User: A loop tryptophan marks this site on a heterokaryon incompatibility protein from Aspergillus subgenus Circumdati.

The target, possibly a single domain, is: MDLPRYRYEPLSEPSDIRVIELGTNKERIEAYISHVSISNSSFQALSYTWGNQEQANEAIILDEHGSSIGSIPLTKNLSDALGNLRDARELKSKVLWIDQICINQLDEKEKSHQAAMMKDIYSCAKQVITYLGPVVVPKEKR

The starting minibinder is: MKKKKPRKVETFKAENGGGTMDILILSTEDDDELAEKLIEEIKELAKKNLFFKIYFFIRYFLKN

Here is the predicted structure of the unmutated complex.
């Protein structure tokens, strides 16, 4: 039985963001989602190489009991980034902010508000993480 | 000929308003010269406290 797409709950306060906590399952990407205040939480902010926007994988969202409650589509680059981070000893914690997952991409008002918060999100993070996967650089920028 | 090389891991600290920001760079890019160039750009942005510009650099400068 296929999981439905994860249905986001609205963020309650202007300073709220979503974070995920990566699970440890190595056969599929699993995560928990929660709402936190940007100033009152510990999270790492992820940047990753832009790539093909087609769905290549999915993140399985779990509830507090470990039951699957929905899925979020992942691009290949994001899927690869999460697979590499899942086991990284250098990661301070598995609590991550990731724009593709943590922002409801179907909510234009939320997208605009979260985009305006980007400087604050990256300044409040405990760690800024960059994943460099296979990259295609435009000729004029080589 | 097709031996996979290990991923590159770089960690460093940059100033962040009286404290420090930890930076982690993970690379599986096969082109060593390209990866080194990108890592140096990220280090330069981090040294200038421009952490949010790392996001825009990676997302928009490096199309795929």
């Amino acid at each position: 039985m296929d999981l439905p797409r994860y249905r986001y709950e609205p963020l309650s306060e202007p300073s709220d963001i979503r974070v995920i906590e990566l699970g440890t399952n190595k056969e599929r990407i699993e995560a928990y989602i929660s709402h936190v205040s940007i100033s009152n939480s510990s999270f790492q902010a992820l940047s990753y190489t832009w790539g093909n926007q087609e769905q290549a994988n999915e993140a399985i969202i779990l509830d507090e009991h470990g039951s699957s409650i929905g899925s979020i589509p992942l691009t290949k680059n994001l899927s690869d980034a999460l697979g590499n981070l899942r086991d990284a000893r250098e990661l301070k914690s598995k609590v991550l902010w990731i724009d593709q997952i943590c922002i409801n991409q179907l909510d234009e008002k939320e997208k605009s508000h979260q985009a305006a918060m980007m400087k604050d999100i990256y300044s409040c993070a405990k760690q800024v993480i960059t994943y460099l996967g296979p990259v295609v650089v435009p000729k004029e920028k080589r | 000929m097709k031996k996979k090389k290990p991923r590159k891991v770089e960690t460093f600290k940059a100033e962040n308003g009286g404290g420090t920001m930890d930076i982690l760079i993970l690379s599986t890019e096969d082109d060593d010269e390209l990866a080194e160039k990108l890592i140096e750009e990220i280090k330069e942005l981090a040294k200038k406290n421009l952490f949010f510009k790392i996001y825009f650099f990676i997302r928009y400068f490096l199309k795929n």

Does the candidate with K3R and L62E bind more tightly than the start?

Advisor: These binders are neither made nor tested; all structures and outcomes are computed. Yes, it is predicted to bind more tightly. Binder K3 has no steady contact, whereas R3 lies against target D80, G83 and N84 and forms a salt bridge with D87, despite nearby R86. Binder L62 touches target V135 and V137; E62 trades V137 for T49 and hydrogen-bonds to the W50 and G51 backbone. Either mutation may help, and both carry forward in the current lead.

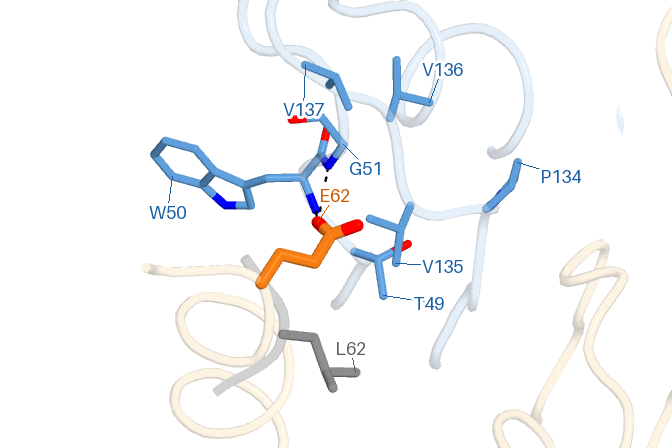
L62E near target T49, W50, G51 and V135, with the old side chain gray, the new one orange and target residues blue. Dashes in these pictures mark polar contacts in a single prediction; the text goes by what most predictions agree on, which may be fewer bonds.

User: How do L24M and L26N alter recognition of the target?

Advisor: Predicted recognition worsens greatly. Both leucines sit on the binder's second strand, which pairs with the target's backbone at V128, T130 and L132. L24 touches target E90 and I129, and L26 touches target L85. The candidate cannot be placed reliably, so lost hydrophobic packing is only an inference.

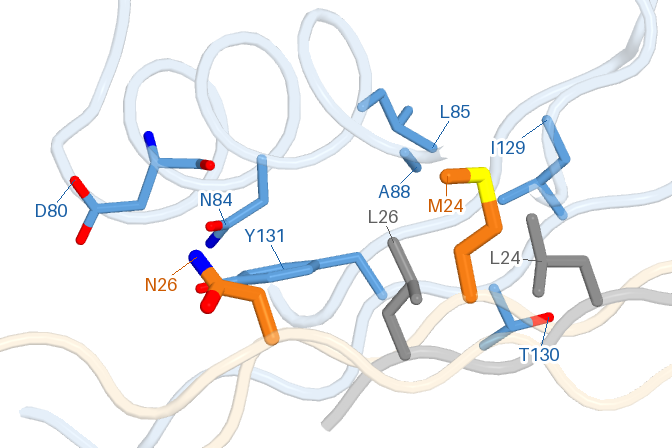
L24M and L26N, overlaid on the lead's pose, near target L85, I129 and T130.

User: Is it true that D22L with L24I leaves binding unaffected?

Advisor: No, predicted binding drops sharply. Binder D22 loses its salt bridge to target K92, both positions lose their backbone pairing, and the binder shifts. The missing charge or isoleucine's branching could be responsible.

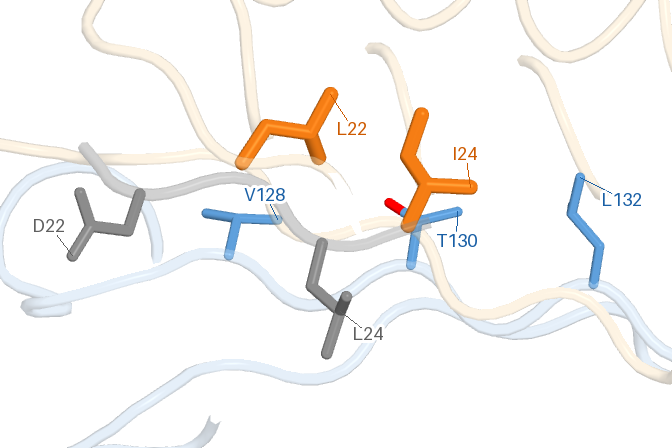
D22L and L24I near target V128, T130 and L132, with the old binder overlaid on the new pose.

User: Can I25H with E29V out-bind the current lead?

Advisor: No, it is predicted to fall far short. In the lead, I25 rests on target L132, while loop residue E29 hydrogen-bonds to the target backbone at L132 and V135. No dependable pose emerges, though polar histidine may suit that leucine poorly.

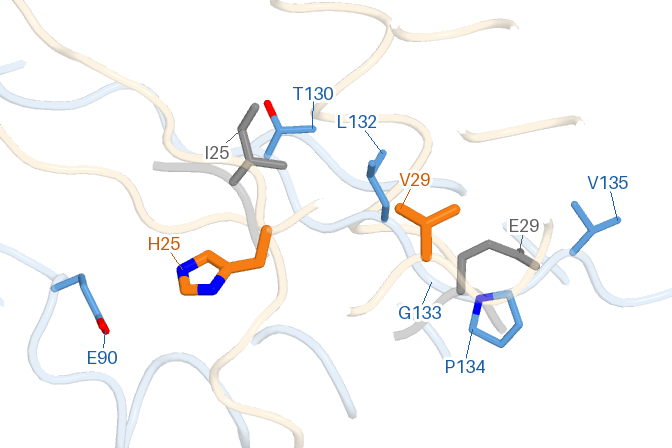
I25H and E29V, overlaid on the lead's pose, near target T130, L132 and V135.

User: What is the effect of L26E with S27F?

Advisor: Negative, and strongly so in the prediction. Binder L26 covers target L85, and S27 hydrogen-bonds to the backbone of target L132. The new placement is uncertain; added charge and bulk plausibly disrupt the paired strands.

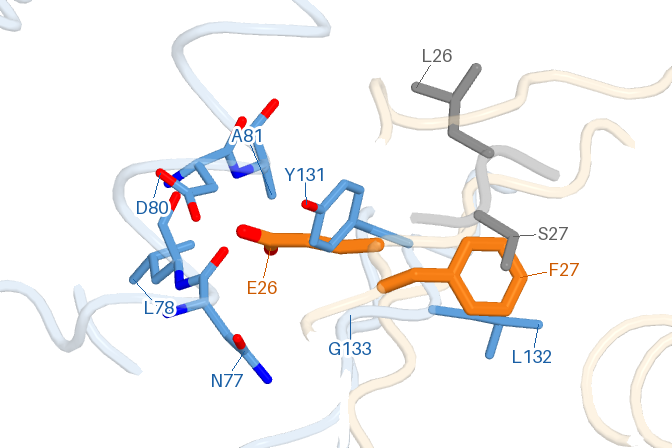
L26E and S27F, overlaid on the lead's pose, near target D80, Y131 and L132.

User: Is the candidate with A35G and F56L a tighter or looser binder?

Advisor: Neither; predicted affinity roughly matches the current lead, which stays. Both binder helix positions are peripheral before and after: 35 only grazes target L132, and 56 has no lasting contact.

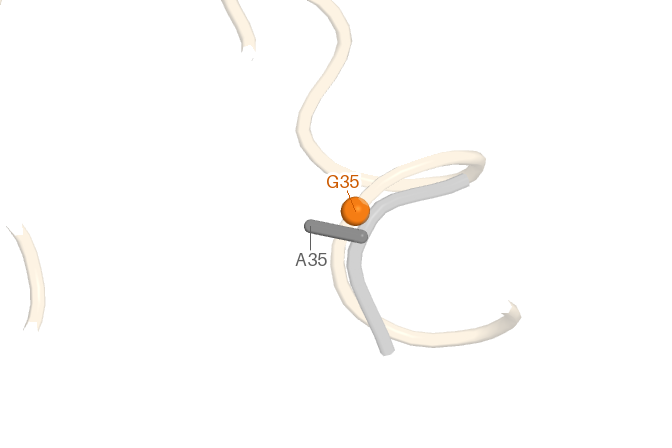
A35G, with no target residue close enough to draw.

User: Does L24P with L38A give tighter binding?

Advisor: No, predicted binding is much weaker, with no reliable pose. Proline lacks the backbone NH that binder L24 can offer the target strand, and alanine shortens a helix side chain that starts out against target L132. Either could hurt.

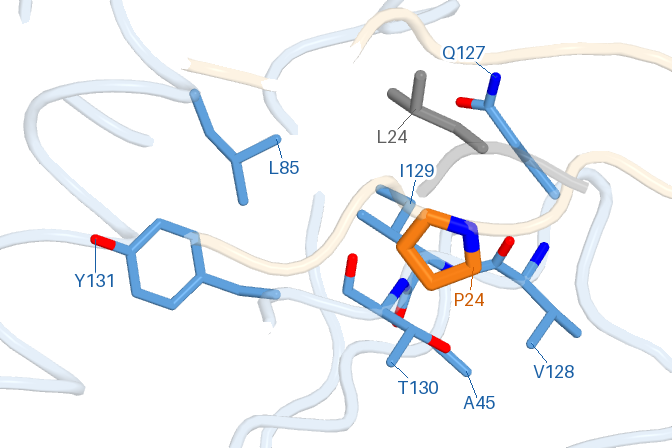
L24P, overlaid on the lead's pose, near target V128, I129 and T130.

User: How do K4V and L24A alter recognition?

Advisor: Modelled recognition worsens greatly. Both positions keep their backbone hydrogen bonds, but A24 no longer reaches target E90 or I129, and binder L26 leaves target L85. This suggests that strand pairing needs side-chain packing too.

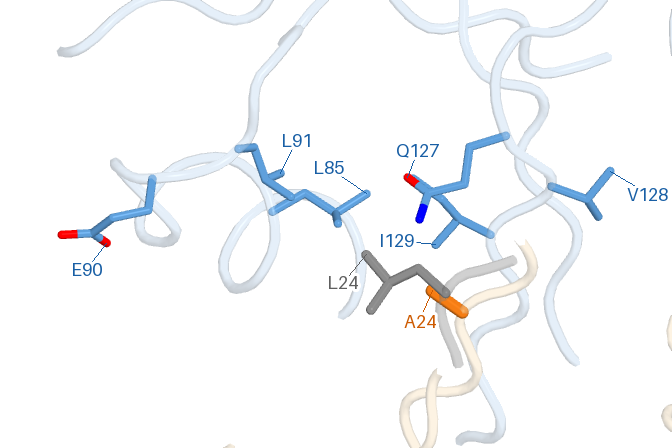
L24A near target L85, E90 and I129.

User: Would K5R with I54M leave binding unaffected?

Advisor: No, it is expected to drop. Binder position 5 skims target N84 either way. I54 brushes target S47, V128 and T130, while M54 brushes only S47, and binder E62 leaves target V135. These small changes do not clearly explain the loss.

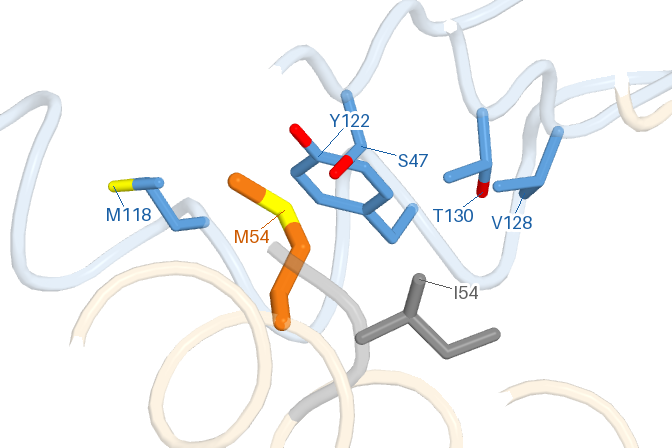
I54M near target S47, V128 and T130.

User: Can E29V with I54Y out-bind the current lead?

Advisor: No, it falls short in the prediction. Binder V29 touches target L132 but loses E29's hydrogen bonds, and Y54 finds no stable contact. Since this candidate keeps a pose, I25H probably contributes to the larger drop in the earlier pairing with E29V.

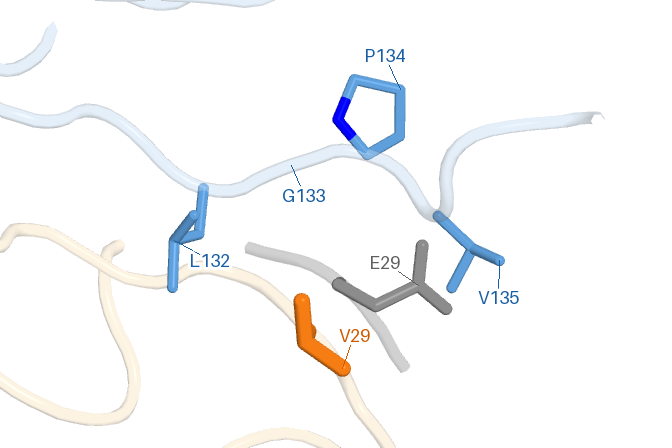
E29V near target L132, G133, P134 and V135.

User: What is the effect of F51L with R59S?

Advisor: Negative, as modelled. On the binder's second helix, L51 keeps target V128 but loses F51's contact with target Y122. S59 still touches target W50 but gives up the salt bridge to D99. Their separate costs are unknown.

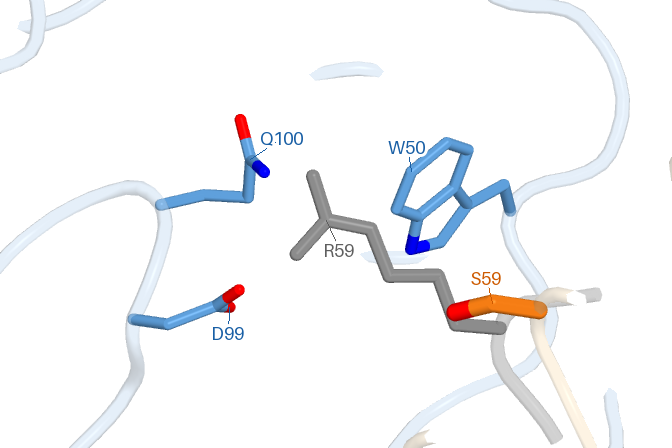
R59S near target W50, D99 and Q100.

User: Do M21L and L26V make a tighter or looser binder?

Advisor: Much looser, by prediction. On the binder's second strand, L21 loses methionine's contacts with target S123 and A125 and picks up K126. V26 moves from target L85 to Y131, and binder R3 slips off target D80 and G83. Shorter side chains may fill this surface less well.

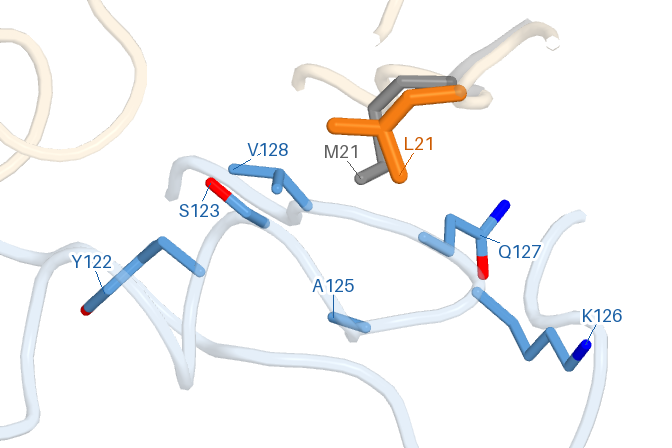
M21L near target S123, A125, K126 and V128.

User: Does L26I with R59K give tighter binding?

Advisor: No, predicted binding is essentially unchanged, so the current lead stays. I26 trades target L85 for N84 and Y131, while K59 keeps target W50 without the D99 salt bridge. Binder R3 again loses contacts, though new hydrogen bonds from binder R7 to target N84 may compensate. Neither the L85 contact nor that salt bridge seems essential, which casts some suspicion on M21L and F51L in the preceding candidates.

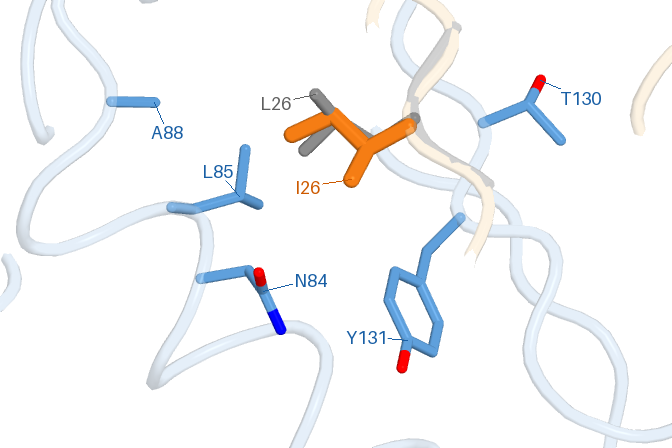
L26I near target N84, L85 and Y131.

User: How do E29T and K63V alter recognition?

Advisor: Predicted recognition improves. T29 exchanges E29's backbone bond with target L132 for a hydrogen bond to G133, and both bonds to and rests against V135. Binder K63 has no steady partner, whereas V63 nestles against target T49, P134 and V135. Compact, uncharged side chains plausibly suit this largely nonpolar patch. Both mutations join the current lead.

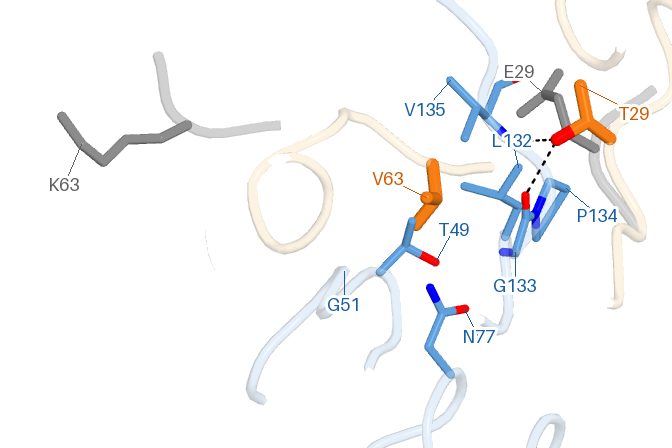
E29T and K63V near target T49, G133, P134 and V135.

User: Is it true that R3N with L38W leaves binding unaffected?

Advisor: No, computed binding drops steeply. N3 loses arginine's contacts with target D80, G83 and N84, and binder K4 and P6 also release N84. On the binder's first helix, W38 meets target T49 and L132 instead of V135. The detached tail, the bulky ring or both may be responsible.

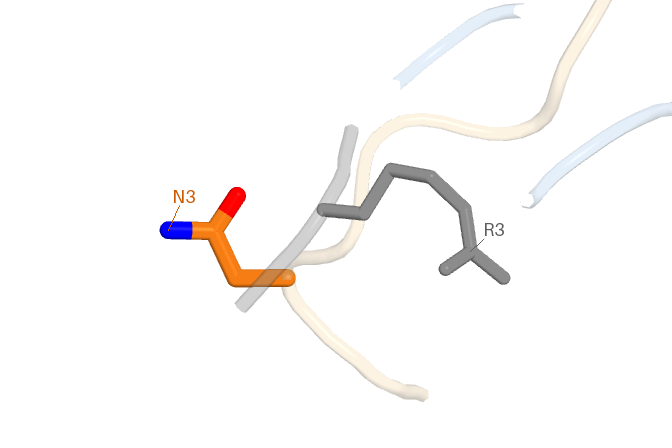
R3N, with the old binder overlaid on the new pose and no target residue close enough to draw.

User: Can R3S with Y55V out-bind the current lead?

Advisor: No, it is predicted to fall far short. Binder Y55 touches target S47, W50, M118 and Y122 and hydrogen-bonds to D99; valine, with neither ring nor hydroxyl, reaches only Y122. S3 also loses the target helix, so the blame cannot be divided.

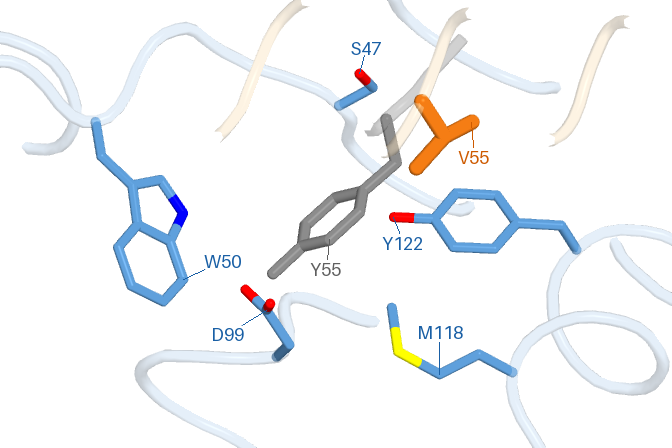
Y55V near target S47, W50, D99, M118 and Y122.

User: What is the effect of K4Y with K47E?

Advisor: Negative, in the prediction. Y4 loses K4's backbone hydrogen bond to target N84, while binder position 47 has no steady contact either way. Binder R3 also leaves target D80, and T29 leaves target V135, so the cost may be partly indirect.

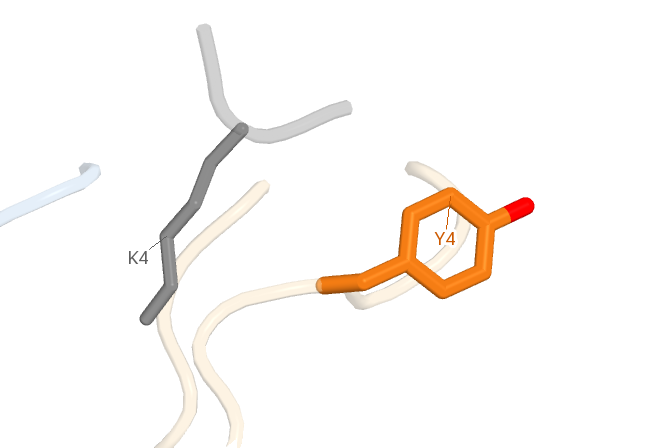
K4Y, with the old binder overlaid on the new pose and no target residue close enough to draw.

User: Which design comes out best overall?

Advisor: The one carrying K3R, E29T, L62E and K63V, which has a confidently modelled interface and is predicted to bind better than the start: MKRKKPRKVETFKAENGGGTMDILILSTTDDDELAEKLIEEIKELAKKNLFFKIYFFIRYFEVN

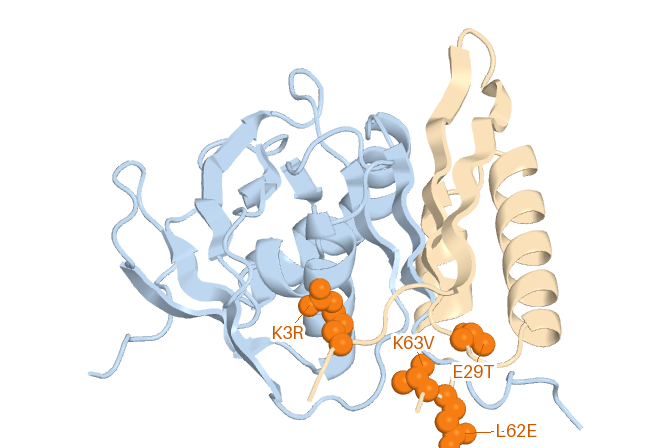
The final complex, with the target pale blue, the binder pale orange and the side chains changed from the start as orange spheres.

User: What does this target want from a binder?

Advisor: The predictions favor a binder strand paired with target V128 through L132. It carries methionine at 21, aspartate at 22 beside target K92, leucine at 24, isoleucine at 25, leucine or perhaps isoleucine at 26, and a small serine at 27. On the binder's second helix, they favor aromatic F51 and Y55, the latter reaching target W50 and D99, with isoleucine at 54.

At the edges, they favor binder R3 and K4 along the target helix around N84, and T29, E62 and a small hydrophobic V63 along the target loop around V135. They disfavor replacing binder L24, putting polar residues at 25 or 26, enlarging 27, 38 or 54, and shortening 3 or 55. Because the mutations come in pairs, each single-position preference remains an inference.